# Tuning a nanobody against an AraC-type domain

The target is an AraC-type arabinose-binding/dimerisation domain-containing protein.

Target sequence: MRWDELRGSREDRPTLMIKKLIRFLGCVVQIHKFAAADREGCFHTHPAWALRVVLWGGYVEETGCGRWRVWFPGRIGIVRPSYEHRIAGLMNGKSSWSLWVRGPKVAPIKLRGY

Starting nanobody, numbered sequentially rather than by an antibody scheme: DVQLVESGGGLVQPGGSLRLSCAYSGSVRNILLMDWYRQAPGKERELVAGILFKDYNGADSTNYADSVKGRFTISRDSAKNTVYLQMNSLKPEDTAVYYCNALAFGGSPPYAYWGQGTQVTVSS

All structures and binding outcomes here are computed predictions, and none has been tested experimentally.

## Trial 1: L52P + F105I

The nanobody's L52, in CDR2, rests against target V60, W68 and A88, while F105 in CDR3 touches target N92. The pair brings a large predicted loss, with no reliable binding pose. Proline may both remove hydrophobic contact and strain the backbone, though its effect cannot be separated from that of F105I.

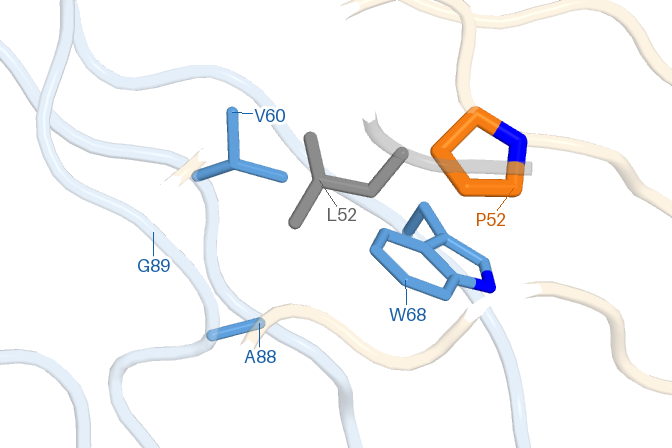
L52P beside target V60, W68, A88 and G89, with the old side chain gray, the new one orange and target residues blue. Only one of the repeated predictions is pictured each time, with dashes for its possible hydrogen bonds; some don't hold up in repeat predictions, and the text doesn't count them.

## Trial 2: L52F

Here L52 alone changes, presenting an aromatic ring to target V60, W68 and A88. The variant is predicted to bind much more weakly and cannot be placed with confidence. Phenylalanine is still hydrophobic, so the site probably depends on leucine's size and shape.

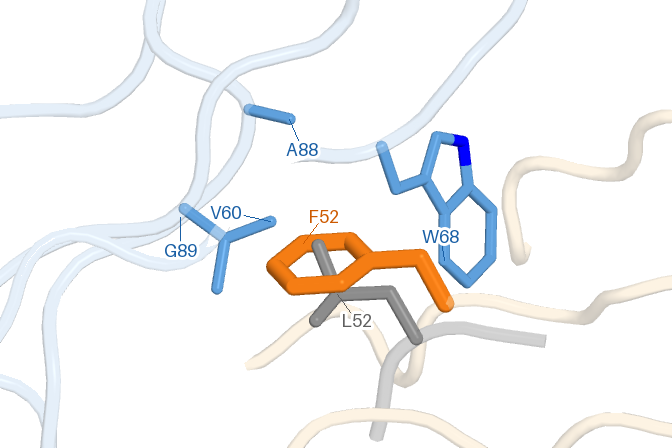
L52F beside target V60, W68, A88 and G89.

## Trial 3: L33K + L52I

Both leucines, L33 in CDR1 and L52 in CDR2, touch target W68. The calculation strongly disfavors the pair and leaves the pose uncertain. Lysine's charge may suit this hydrophobic patch poorly, or isoleucine's different branching may spoil the fit.

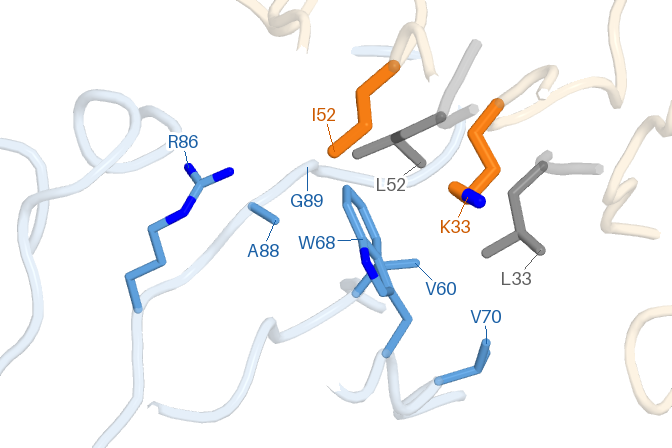
L33K + L52I near target V60, W68, V70 and A88.

## Trial 4: I51L + P109V

I51 in CDR2 only grazes target W68, and P109 in CDR3 lies against target F72. The result is a predicted loss. With no dependable pose, the contacts cannot show which mutation is responsible.

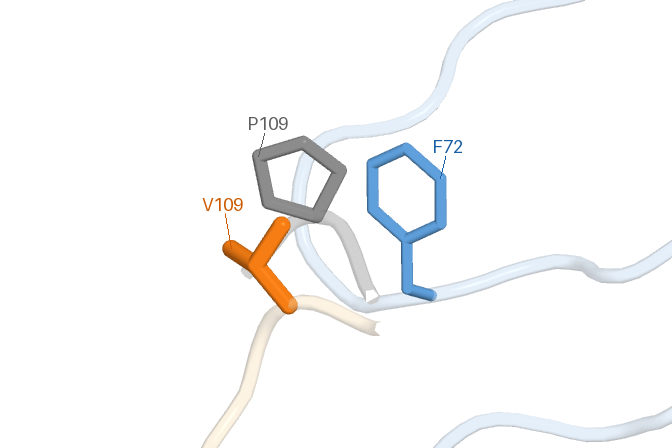
P109V beside target F72.

## Trial 5: I51V

This mutation trims a methyl group from I51, at the fringe of target W68. Predicted binding is essentially unchanged, and the starting design stays in place. Valine makes the same marginal contact, suggesting that the extra methyl contributes little.

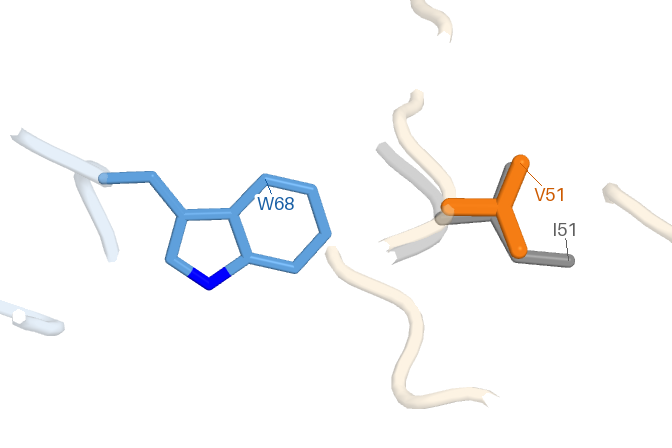
I51V beside target W68.

## Trial 6: D55R + G106A

Neither D55 in CDR2 nor G106 in CDR3 has a consistent contact with the target. Together the mutations give a predicted gain, and both enter the best design so far.

R55 brushes target G93, A106 still has no lasting contact, and the nanobody's S108 loses its hydrogen bond to the backbone of target P73. These contacts do not explain the gain, which might reflect the charge reversal or a stiffer CDR3.

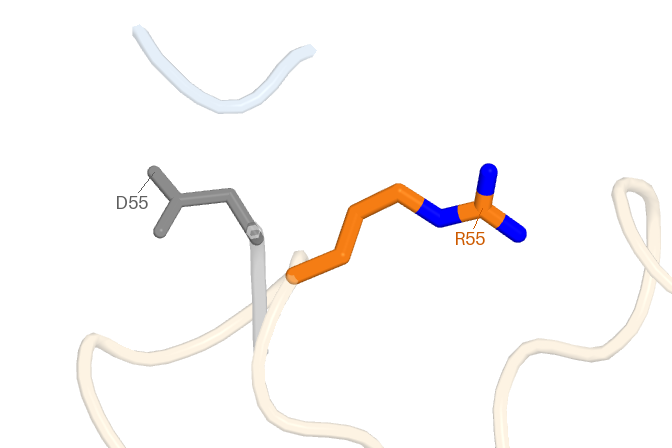
D55R, with no target residue close enough to be drawn.

## Trial 7: G50A + N57M + L103M

In CDR2, G50 lightly touches target W68, and N57 hydrogen-bonds to the backbone of target A88. L103 in CDR3 sits against target V70. The combination produces a large predicted loss and no trustworthy pose. Methionine cannot reproduce the hydrogen bonding of asparagine's amide, but any of the three mutations could contribute.

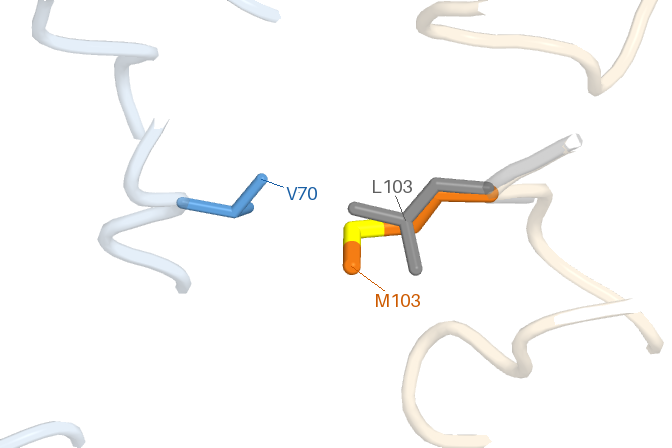
L103M near target V70, with the variant laid onto the earlier design's pose.

## Trial 8: Y56V + P109V

Y56 in CDR2 leans on target M91 and shares a backbone-to-backbone hydrogen bond with target L90, while P109 meets target F72. This variant is strongly disfavored, and its pose is unresolved. P109V has now appeared in two losing pairs, which casts suspicion on it without isolating its effect.

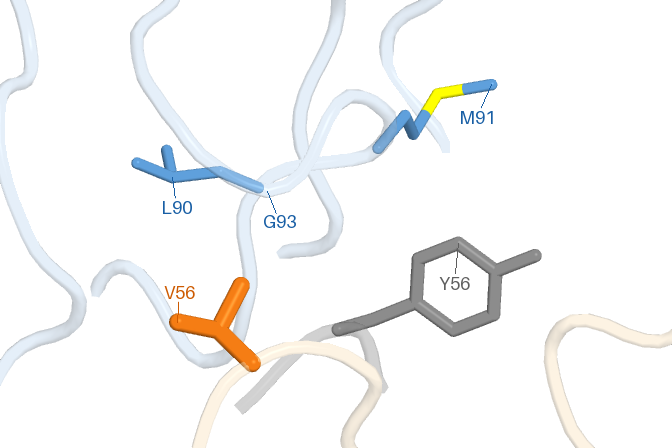
Y56V near target L90, M91 and G93, overlaid on the earlier design's pose.

## Trial 9: N57F

N57, the hydrogen-bond partner of target A88's backbone, now changes on its own. A large predicted loss follows, with no convincing pose. Phenylalanine is bulkier and has no polar group, so this position probably needs a compact side chain that can bond to the target's backbone.

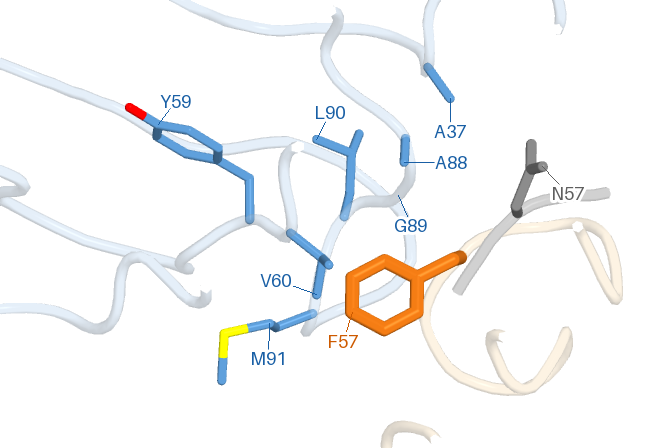
N57F near target V60, A88, G89 and L90, overlaid on the earlier design's pose.

## Trial 10: Y56N

A small amide replaces the ring of Y56, the residue that contacts target L90 and M91. The variant is predicted to bind more tightly, and Y56N is carried forward.

N56 gives up both the backbone bond and the packing, and only skims target G93. The contacts therefore offer no clear explanation. Asparagine readily adopts turn conformations, so it may simply suit this loop better.

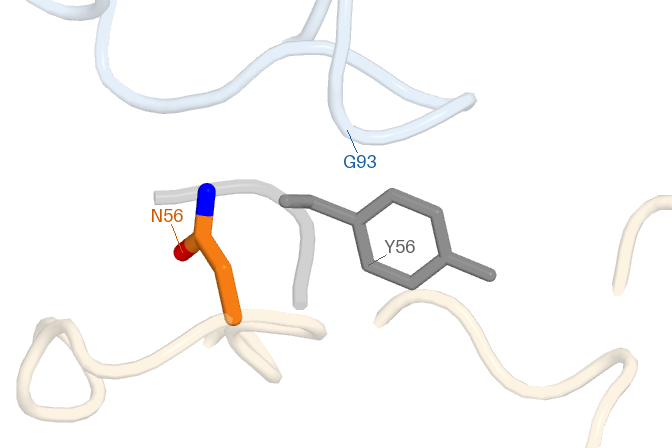
Y56N near target G93, with the old binder laid onto the new pose.

## Trial 11: K54D

This mutation reverses the charge of K54, a CDR2 residue in faint contact with target A88. The calculation favors it, and it joins the best design so far.

D54 has no persistent target contact, but its neighbors R55 and N56 gain hydrogen bonds to the backbones of target M91 and G93, respectively. Framework S61 also switches its hydrogen bond from target E40 to target R86. The benefit looks indirect, perhaps arising from a resettled CDR2.

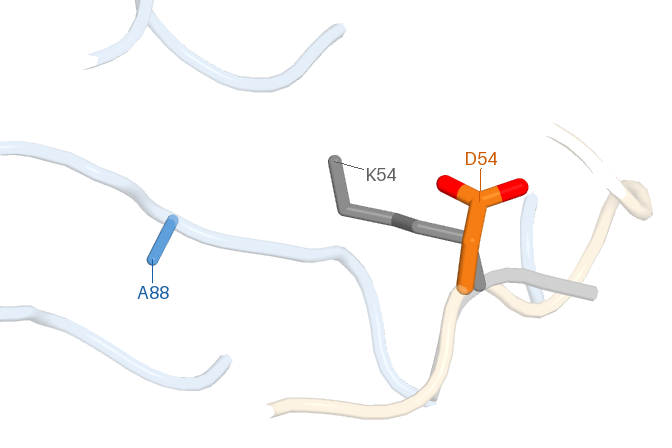
K54D near target A88.

## Trial 12: P110V

P110 in CDR3 nestles against target V70 and F72. With valine there, the nanobody is predicted to bind more weakly.

The pose changes: V110 now contacts target V60, G89, L90 and M91, and forms backbone-to-backbone hydrogen bonds with target L90 and N92. Proline's rigidity may help maintain the earlier arrangement. Richer contacts at one residue need not mean a better interface.

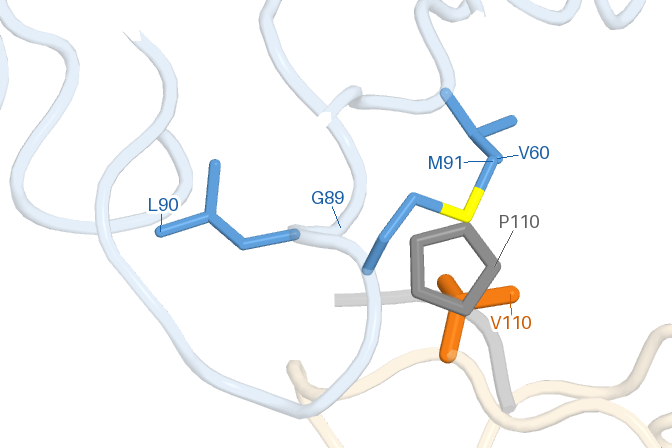
P110V near target V60, G89, L90 and M91, with the old binder laid onto the new pose.

## Trial 13: L33F + P109R

L33 touches target W68, and P109 touches target F72. Changing both gives a large predicted loss.

F33 spreads across target V60, W68 and V70, but R109 finds no stable partner, and the nanobody's P110 loses contact with target V70. That pattern suggests trouble in CDR3, although the pair alone cannot establish it.

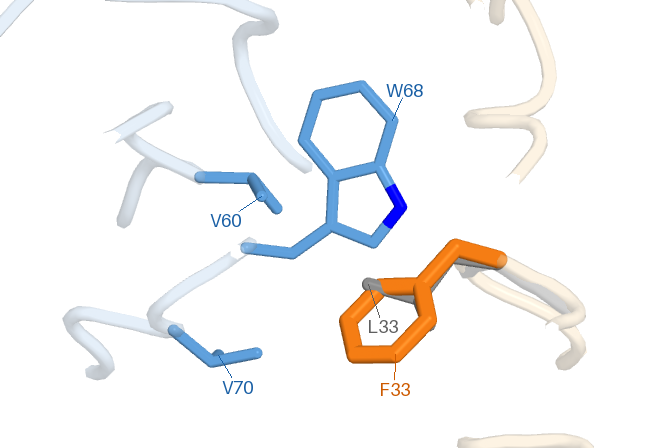
L33F beside target V60, W68 and V70.

## Trial 14: I51W

The largest side chain replaces I51, which scarcely reaches target W68. Predicted binding is much weaker, and no reliable pose emerges. Since the smaller valine is tolerated, tryptophan probably crowds this part of the nanobody.

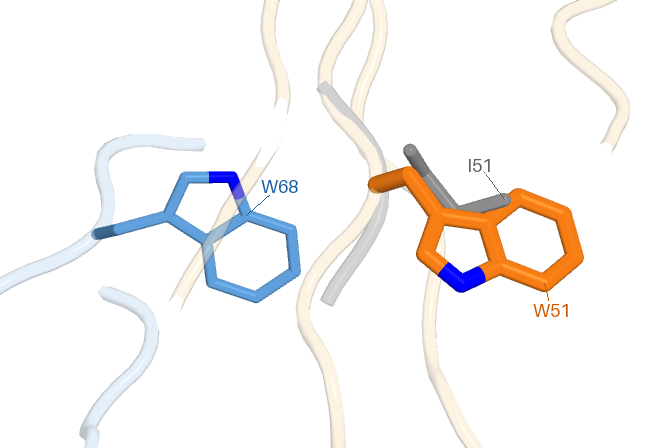
I51W near target W68, overlaid on the earlier design's pose.

## Trial 15: L52Y

Tyrosine takes the place of L52 against target V60, W68 and A88. The calculation strongly disfavors it and cannot settle on a pose. Together with L52F, this suggests that the space fits leucine but not a rigid aromatic ring.

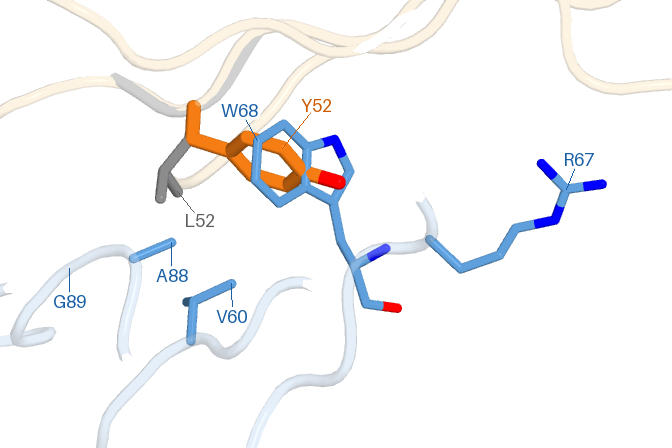
L52Y near target V60, R67, W68 and A88, overlaid on the earlier design's pose.

## Trial 16: L33Y

Tyrosine now replaces L33, another partner of target W68. The predicted outcome is about even, so the mutation is not kept.

Y33 still touches target W68. Framework S61 gains contact with that same residue, while P109 loses target F72, and these shifts may offset each other. Position 33 appears to have room for a ring.

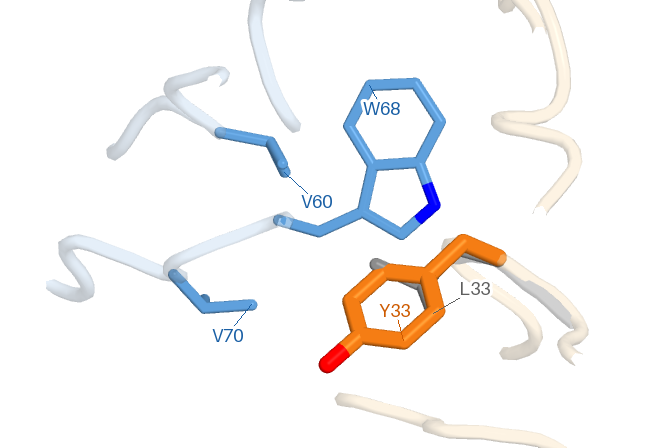
L33Y near target V60, W68 and V70.

## Trial 17: I51F

Phenylalanine replaces I51 at the margin of target W68. The predicted loss is large.

F51 still only grazes that tryptophan, while R55 loses its packing against target G93 and P110 loses target V70. As with I51W, extra bulk may distort the nanobody without adding useful contact.

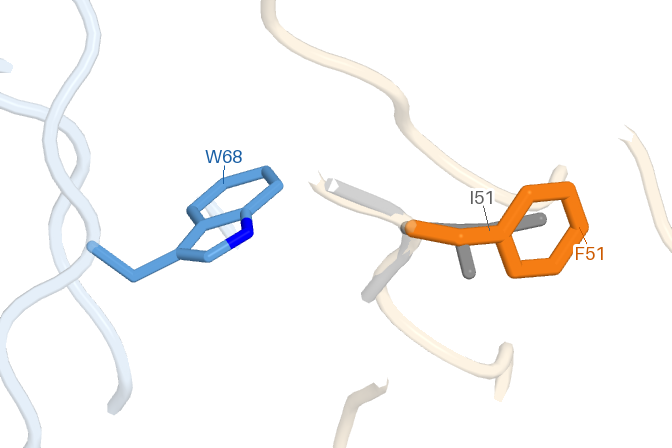
I51F near target W68.

## Trial 18: R55V

R55 hydrogen-bonds to the backbone of target M91 and lies against target G93. The valine variant is predicted to bind far more weakly.

V55 touches target N92 instead, and neighboring N56 loses its hydrogen bond to the backbone of target G93. Arginine's reach and polarity probably help hold CDR2 against this target loop.

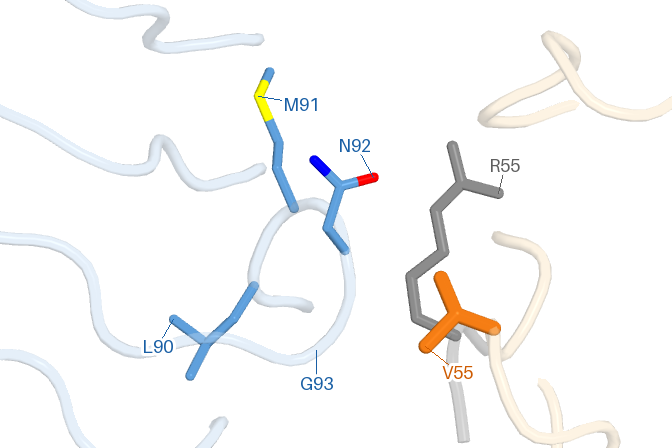
R55V near target L90, M91, N92 and G93.

## Trial 19: L33F + M34I + F105Y

L33 contacts target W68, its CDR1 neighbor M34 has no regular target contact, and F105 now rests on target F72 and M91. The combination yields a predicted gain, and all three mutations are kept.

F33 covers target V60, W68 and V70, I34 stays out of steady contact, and Y105 retains the old partners. R55 loses its hydrogen bond to target M91's backbone, so that bond appears dispensable here. Broader packing by F33 is a plausible contributor, but no variant isolates it, and the same packing accompanies a loss in trial 13.

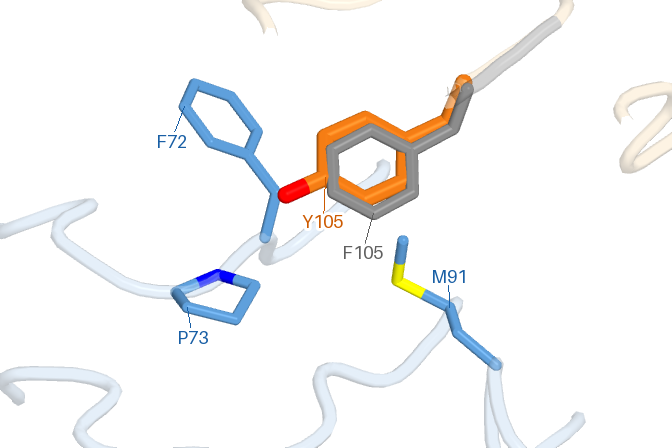
F105Y near target F72, P73 and M91.

## The resulting design

The best design overall carries L33F + M34I + K54D + D55R + Y56N + F105Y + G106A. It is predicted to bind far more tightly than the starting nanobody, with a confidently modeled interface.

Final sequence: DVQLVESGGGLVQPGGSLRLSCAYSGSVRNILFIDWYRQAPGKERELVAGILFDRNNGADSTNYADSVKGRFTISRDSAKNTVYLQMNSLKPEDTAVYYCNALAYAGSPPYAYWGQGTQVTVSS

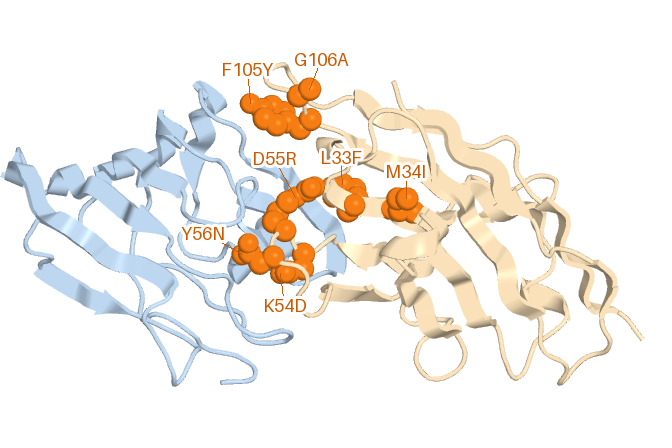
The final complex, with the target pale blue, the nanobody pale orange and side chains that differ from the start as orange spheres.

## What this target wants from a binder

The predictions favor well-fitted hydrophobic cover over the target's strand residues V60, W68 and V70, supplied by the nanobody's L32, F33, L52 and L103. Leucine is preferred at 52, while 33 accepts an aromatic ring. In CDR3, an aromatic residue at 105 meets target F72 and M91, and proline at 110 spans target V70 and F72.

Polar contacts complete the modeled interface. The nanobody's D35, S61, T62 and N63 hydrogen-bond to target W68, R86, E40 and the G66 backbone, respectively, though no trial mutates them. In CDR2, the calculation favors aspartate at 54, arginine at 55 against target M91 and G93, and asparagine at 56, bonded to target G93's backbone. It also favors keeping asparagine at 57.

The predictions argue against aromatic bulk at nanobody positions 51, 52 and 57, and against valine at 55 or 110. Replacing P109 or putting a charge at 33 also looks risky, although that evidence comes only from combined mutations.